# Tuning a minibinder against Schistosoma japonicum dynein light chain

The target is dynein light chain from Schistosoma japonicum.

Target sequence: MLALFSRREKEELKRDKEGKVSTLPLDIQIIAATMSKAKQYNICCKFKELLDKTSRTGDEVRAVANDLKAFLDSEYGRVWQVIILTGSYWMNFSHEPFLSMQFKYSNYVCLLWRTPSS

Starting binder sequence: GKTVNTIVARQADGRVLIYQSTDKGSGTPIDVYLEPKDLKNEKNIERIVDKAIEEAKKEADDPKNVKFVPKEELLAAVLKVAQ

Computed backbone of the complex, before any changes:
Amino acid sequence: MLALFSRREKEELKRDKEGKVSTLPLDIQIIAATMSKAKQYNICCKFKELLDKTSRTGDEVRAVANDLKAFLDSEYGRVWQVIILTGSYWMNFSHEPFLSMQFKYSNYVCLLWRTPSS
Amino acid sequence: GKTVNTIVARQADGRVLIYQSTDKGSGTPIDVYLEPKDLKNEKNIERIVDKAIEEAKKEADDPKNVKFVPKEELLAAVLKVAQ
């Protein structure tokens, strides 16, 4: 599994094991993740930043998803998918995604993962 | 073959998304939405699920070698998340 991660990702996972990563904001709940805690922290904080600037209309939340995707593509490499929802969801995946996270903030659940670029 | 990566999810704006993507496709997913008014009519739900399956098959490079989520399972997923 670790052989499929970049050198940066391997170093981030190592630092998580050593307990050197900042704690998440109190109002974020990680549901699942396959990425370092440093990356989890940065992404969750970016999500909060983007969302808290809005009135949280449907159109504005859609824009948050697009802006978060742009941040992820820029910071961590292409291609990220971002889905924001307020309720239940159902998933059926045929592969083991690397660099994925599912977290809850406020009444939102954010699903994000990176698909391989060819 | 590969199974299509599939998500059925309630959106923040009240719609239900059917997201489908293959490993060999573009980074752009195949998105089909059900509007809140559609969620009140099982015939509309079935029609839109059929559309989602048809669009995913059209976008697959080799549909014979890609396993799609069965229609019955997608319908059940939509009904579950719409509650």

All structures and outcomes here are computed predictions, not lab measurements.

## 1. T3S and I7L

Both changes sit in the binder's first strand. T3 rests against the target's S94 and makes a backbone hydrogen bond to it, while I7 contacts the target's M91, F93 and W113. My read on the pair is a predicted gain in affinity, so it becomes the incumbent.

S3 only grazes S94. L7 keeps M91 and W113 and trades F93 for I83 and Y89, and binder N5 and A12 gain hydrogen bonds to the target's backbone. Leucine may fit this hydrophobic patch better, but the two changes can't be separated.

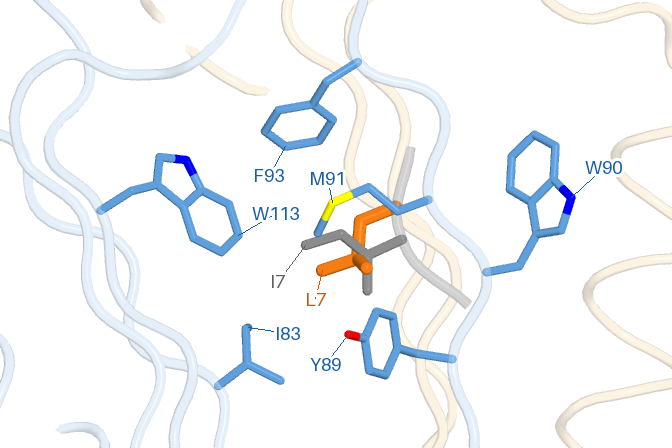
I7L beside target I83, Y89, M91, F93 and W113, with the old side chain gray, the new one orange and target residues blue. Here and below, any dashes link polar atoms that lie close in one sampled model; the text follows the consensus of the predictions, so the two can differ.

## 2. A9F and D13Q

A9, in the first strand, lightly touches the target's I83, L85, S88 and Y89. D13, in the following loop, contacts target G58 and forms a salt bridge with R62. Incorporating both changes is predicted to reduce affinity sharply.

The candidate has no reliable placement on the target. Phenylalanine may be too bulky for the space, and glutamine removes the salt bridge's negative charge, so either could be responsible.

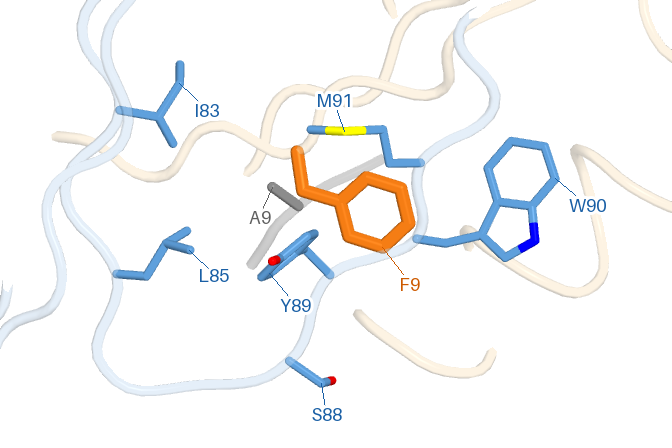
A9F laid onto the earlier design's pose, near target I83, L85, S88 and Y89.

## 3. A9G

This removes the methyl group with which A9 brushes the target's I83, L85, S88 and Y89. In this variant, the binder's modelled hold is much stronger, and it takes over as incumbent.

G9 stays in light contact with L85, S88 and Y89. Binder R10 switches its backbone hydrogen bond from target S88 to T86, binder Y19 regains contact with I83, and binder A12 lets go of I84. I infer that even a methyl crowds this spot, and that glycine lets the strand settle.

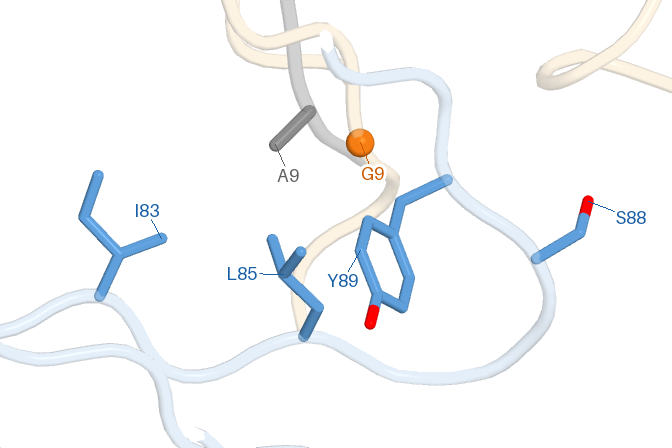
A9G next to target I83, L85, S88 and Y89.

## 4. L17G and S26F

L17, in the second strand, lies against the target's I83, and loop residue S26 skims target P116 and S118. Relative to the incumbent, the pair greatly weakens the predicted association.

F26 does lean on P116, but G17 loses the target, and binder Y19 comes away from target W113. Stripping a hydrophobic side chain from the sheet is my likelier suspect, though neither change is tested alone.

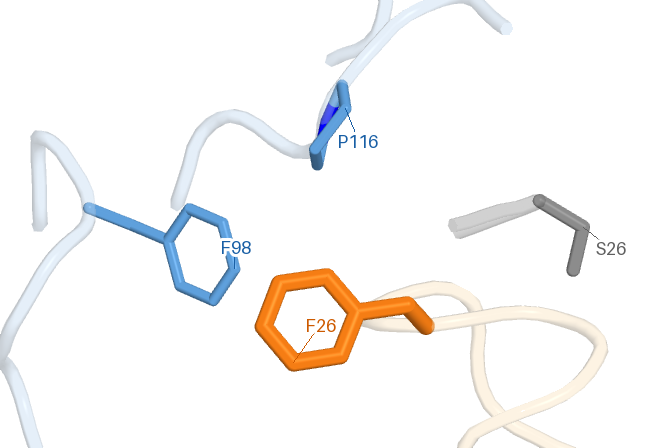
S26F near target F98 and P116, with the old binder laid onto the new pose.

## 5. E73L

E73, on the third helix, makes only glancing contact with the target's N92. With leucine here, computed affinity falls below the incumbent's.

L73 reaches target W90, while binder V69 loses target N92. Leucine against tryptophan looks attractive, but it may displace its neighbours or put grease where a polar group is preferred.

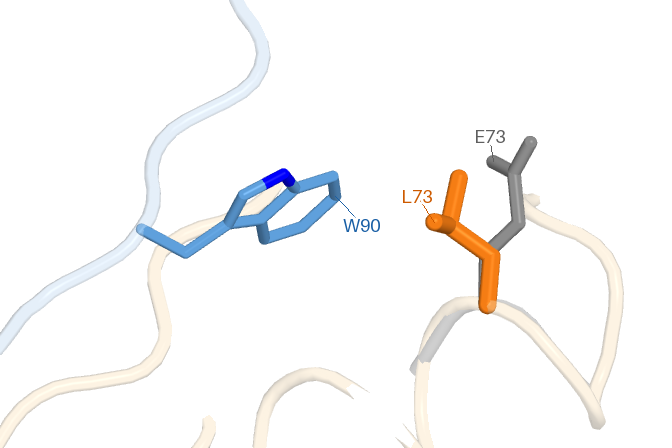
E73L beside target W90.

## 6. A12E

A12 sits in the loop after the first strand, touching the target's V61. I read A12E as no real difference in predicted affinity, and the incumbent stays.

E12 spreads across target G58, V61, T86 and Y108 and hydrogen-bonds to Y108. The cost of pulling a carboxylate partly out of water may cancel those gains.

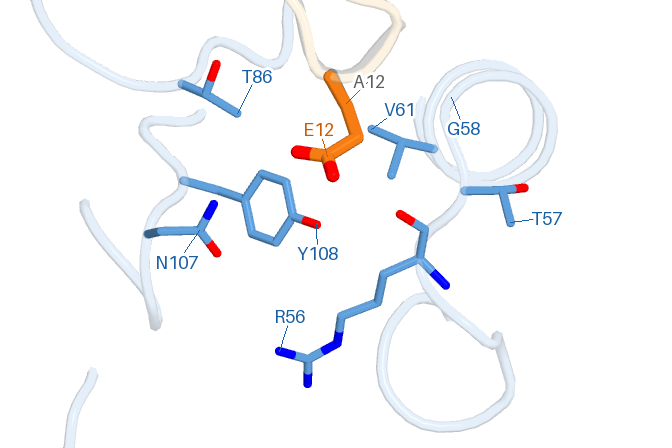
A12E among target G58, V61, T86 and Y108.

## 7. D23A

D23, in the loop after the second strand, just reaches the target's H95. Incorporating alanine is not expected to alter affinity appreciably, so it isn't kept.

A23 makes no lasting contact. The aspartate's brush with H95 probably contributes little.

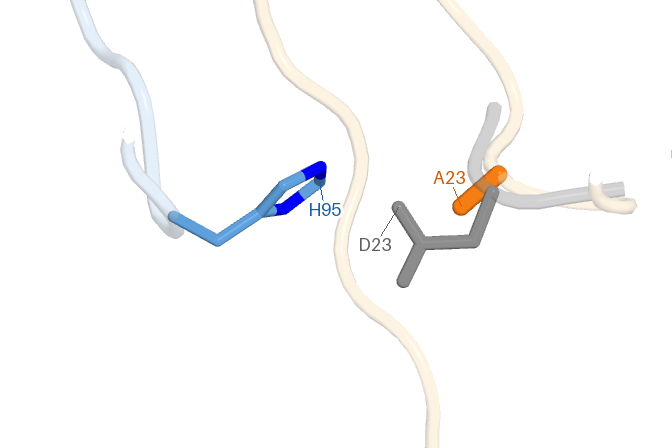
D23A near target H95.

## 8. L17F and V69N

Strand residue L17 covers the target's I83, and loop residue V69 sits against target W90 and N92. In this variant, the predicted hold on the target is much weaker.

F17 still meets I83, but N69 has only faint contact with W90 and N92. A polar amide is probably a poor substitute for valine beside an aromatic ring, and the bulk of F17 may hurt too.

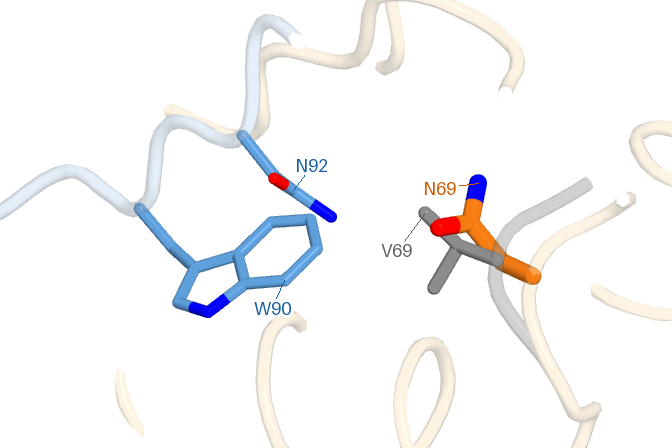
V69N next to target W90 and N92.

## 9. L7F and Y19V

L7 now contacts the target's I83, L85, Y89 and M91. Y19, on the second strand, lies against target I83 and W113 and hydrogen-bonds to W113. Compared with the incumbent, these changes weaken the modelled association considerably.

F7 keeps leucine's partners and adds target L111, but V19 hardly reaches I83 or W113 and cannot make that hydrogen bond. Binder R10's backbone bond also moves from target T86 back to S88. Losing the tyrosine, overfilling position 7, or both could explain the result.

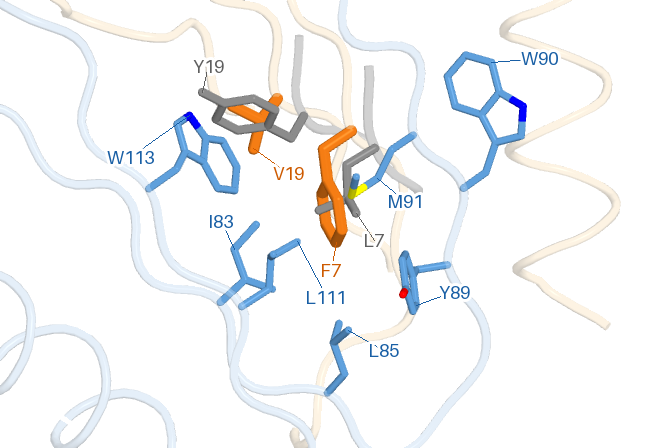
L7F and Y19V around target I83, L85, Y89, M91, L111 and W113.

## 10. S21K

S21 is on the second strand and has no persistent contact with the target. With lysine here, predicted affinity roughly matches the incumbent's, and the change is dropped.

K21 finds no partner either, so the extra length and charge presumably go into solvent.

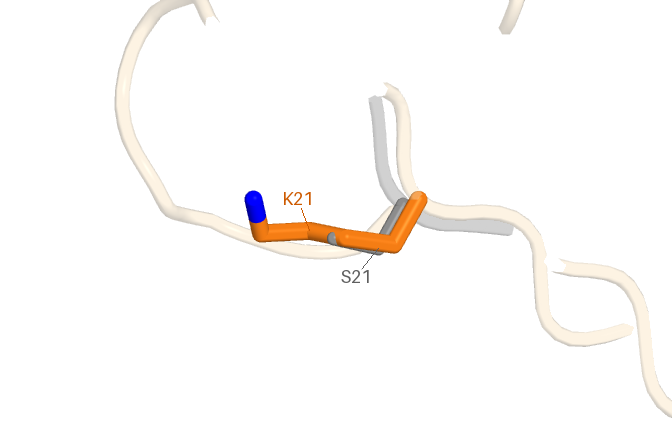
S21K, with no target residue close enough to draw.

## 11. V4I and D23W

V4, in the first strand, grazes the target's N92, and D23 grazes target H95. My read is essentially no change in computed affinity, so the incumbent stands.

I4 lightly touches N92 and S94, and W23 never settles on the target. Hydrophobic bulk seems to buy nothing at this edge without a surface to bury it against.

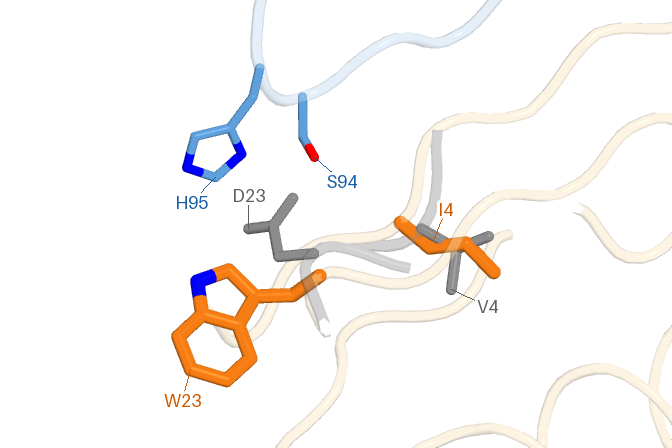
D23W and V4I near target S94 and H95.

## 12. L7V and K24D

L7 sits against the target's I83, L85, Y89 and M91, while loop residue K24 has no consistent partner. Incorporating the pair is predicted to boost affinity, making this the new incumbent.

V7 contacts target I83, M91, F93 and L111, and D24 skims P116. Binder Q11 gains a hydrogen bond to the backbone of target I84, and binder D23 gains one to S94. Valine suits a strand and may seat it more snugly, but the charge reversal could also help by repositioning the loop.

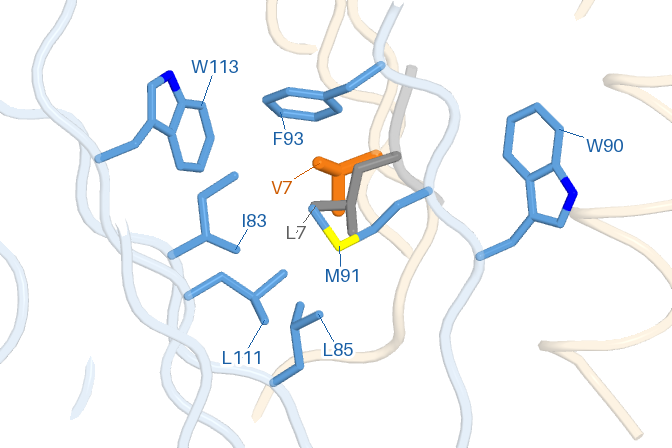
L7V among target I83, L85, M91, F93 and L111.

## 13. A12V

Loop residue A12 still touches the target's V61. In the valine variant, the binder's expected hold is about the same, and alanine stays.

V12 adds target T86 and Y108, while binder L17 loses target I83. As with glutamate, there seems to be room for a larger side chain but no net reward.

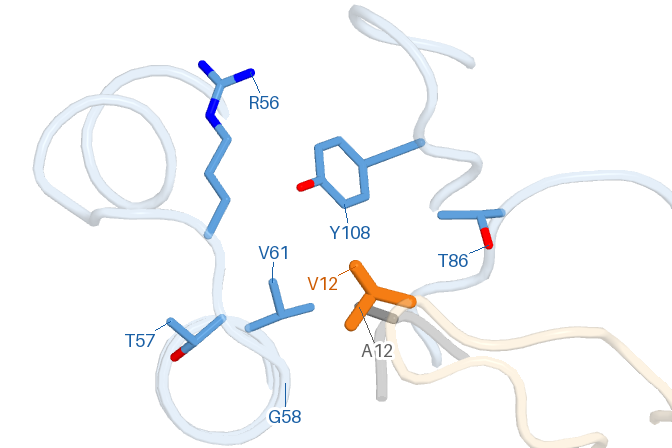
A12V beside target V61, T86 and Y108.

## 14. E73G

In the incumbent, helix residue E73 now lies against the target's W90. Replacing it with glycine greatly weakens the predicted association.

G73 offers W90 nothing, and glycine tends to destabilize helices. Since leucine also reaches W90 yet fares worse than glutamate, contact alone can't be the explanation. The site may want a long, polar, helix-friendly residue.

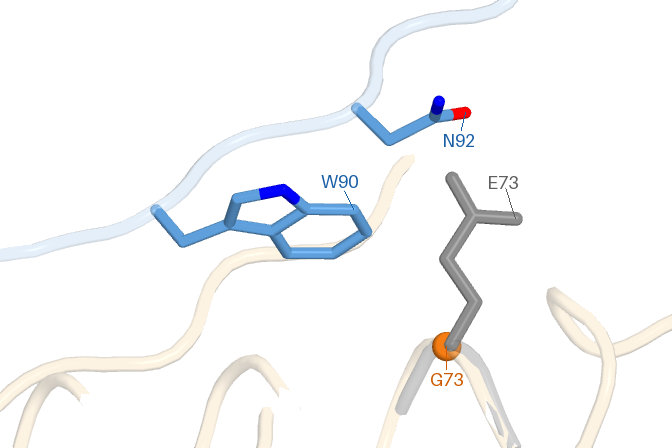
E73G near target W90 and N92.

## 15. N5M and V7L

In the first strand, N5 contacts the target's F93 and hydrogen-bonds to the backbone of S94. V7 touches target I83, M91, F93 and L111. With both changed, modelled affinity drops below the incumbent's.

M5 keeps F93 but loses the hydrogen bond, and L7 trades F93 for L85. Leucine served in earlier incumbents, so I suspect the missing amide, although undoing the valine may cost something too.

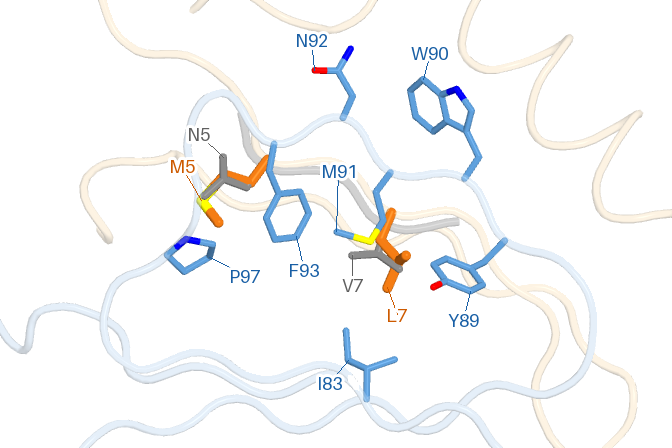
V7L and N5M near target I83, M91, N92 and F93.

## 16. R10S and L17F

R10, in the first strand, pairs through its backbone with the target's T86, and L17 rests on target I83. I read this pair as a large predicted loss in affinity.

S10 hydrogen-bonds to the backbone of target G87 and S88, and F17 contacts I83 and L85. Meanwhile binder V7 loses F93, Q11 loses its bond to I84, and A12 leaves V61. The strand appears to shift, giving up established contacts for new ones.

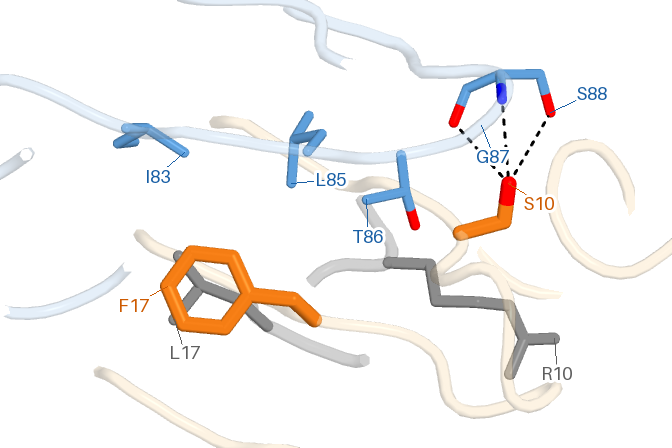
R10S and L17F beside target I83, L85, T86, G87 and S88.

## 17. R10S

This time only R10, the backbone partner of the target's T86, changes. Incorporating serine is expected to reduce affinity.

S10 keeps T86 and adds hydrogen bonds to target S88. However, binder A12 loses V61, L17 loses I83, and D13's salt bridge with target R62 breaks. Serine may draw the adjoining loop out of place. The loss is smaller than in the previous candidate, which suggests L17F carries its own penalty.

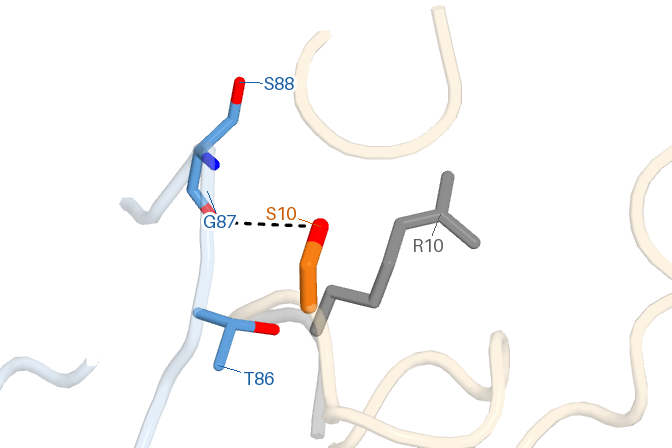
R10S along target T86, G87 and S88.

## 18. T6H and G9L

In the first strand, T6 contacts the target's W90 and pairs backbone to backbone with N92. G9 lies lightly against target L85, S88 and Y89. In this variant, the predicted hold is far weaker.

No trustworthy bound arrangement emerges. That echoes the A9F candidate and fits a lack of room at position 9, though histidine could also disrupt the strand beside W90.

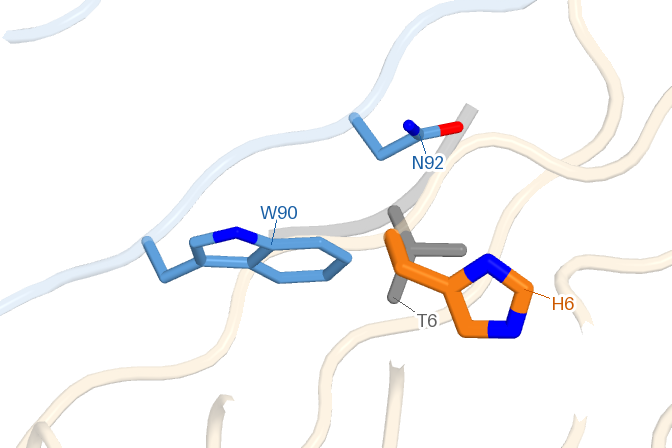
T6H near target W90 and N92.

## 19. A12S and A77M

A12 touches the target's V61, and A77, on the third helix, sits against target W90. Relative to the incumbent, the pair sharply weakens the computed association.

S12 only brushes target G58, V61, T86 and Y108. M77 still contacts W90, but binder T6, V8 and V69 all lose it. Given how tolerant position 12 has been, methionine probably pushes the others off the tryptophan, though it isn't tested alone.

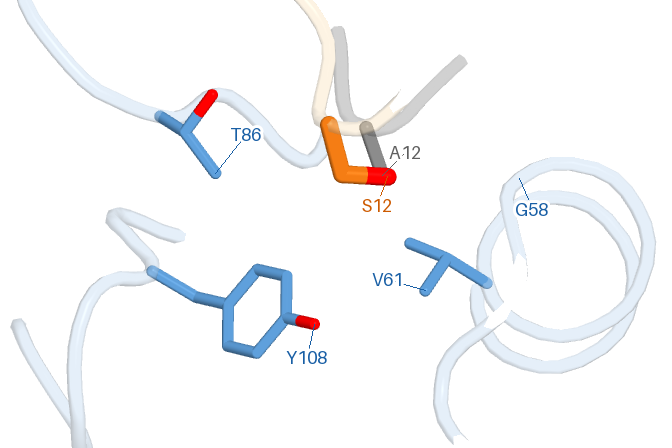
A12S near target G58, V61, T86 and Y108.

## What this target wants

The best design is candidate 12, which carries T3S, I7V, A9G and K24D relative to the start. It is predicted to bind much more strongly than the starting binder, with a confidently modelled interface.

Final sequence: GKSVNTVVGRQADGRVLIYQSTDDGSGTPIDVYLEPKDLKNEKNIERIVDKAIEEAKKEADDPKNVKFVPKEELLAAVLKVAQ

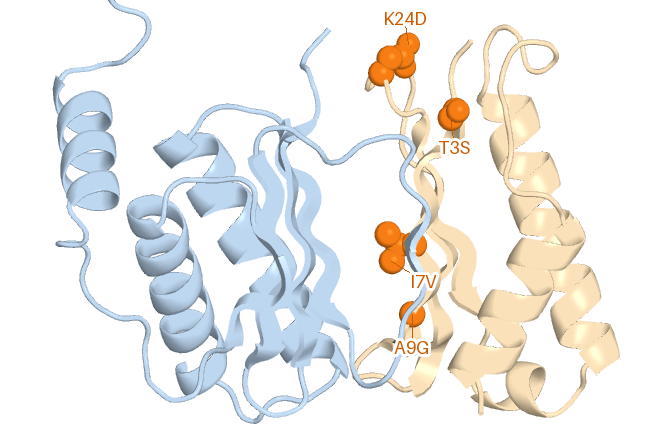
The final complex, with the target pale blue, the binder pale orange and side chains that differ from the start as orange spheres.

The predictions favor a binder strand that lies closely along the target's own, with binder T6, V8 and R10 pairing through the backbone with target N92, W90 and T86. Glycine at position 9 is the clearest single gain. Position 7 does well with a modest aliphatic side chain facing target I83, M91 and F93, and position 5 seems to want an amide that reaches the backbone of S94.

Around that strand, the models favor keeping binder L17 and Y19 over target I83 and W113, and R10 ahead of the loop where D13 meets target R62. Target W90 is best served by a snug surround of binder T6, V8, V69, a small A77 and a long, polar E73. Much of this rests on paired changes, so individual assignments are tentative.

The predictions argue against bulk at positions 9 and 77, glycine or phenylalanine at 17, asparagine at 69, serine at 10, and leucine or glycine at 73. Positions 4, 12, 21 and 23 accept some substitutions without benefit. An added contact is seldom predicted to help here, especially when it disturbs the existing fit.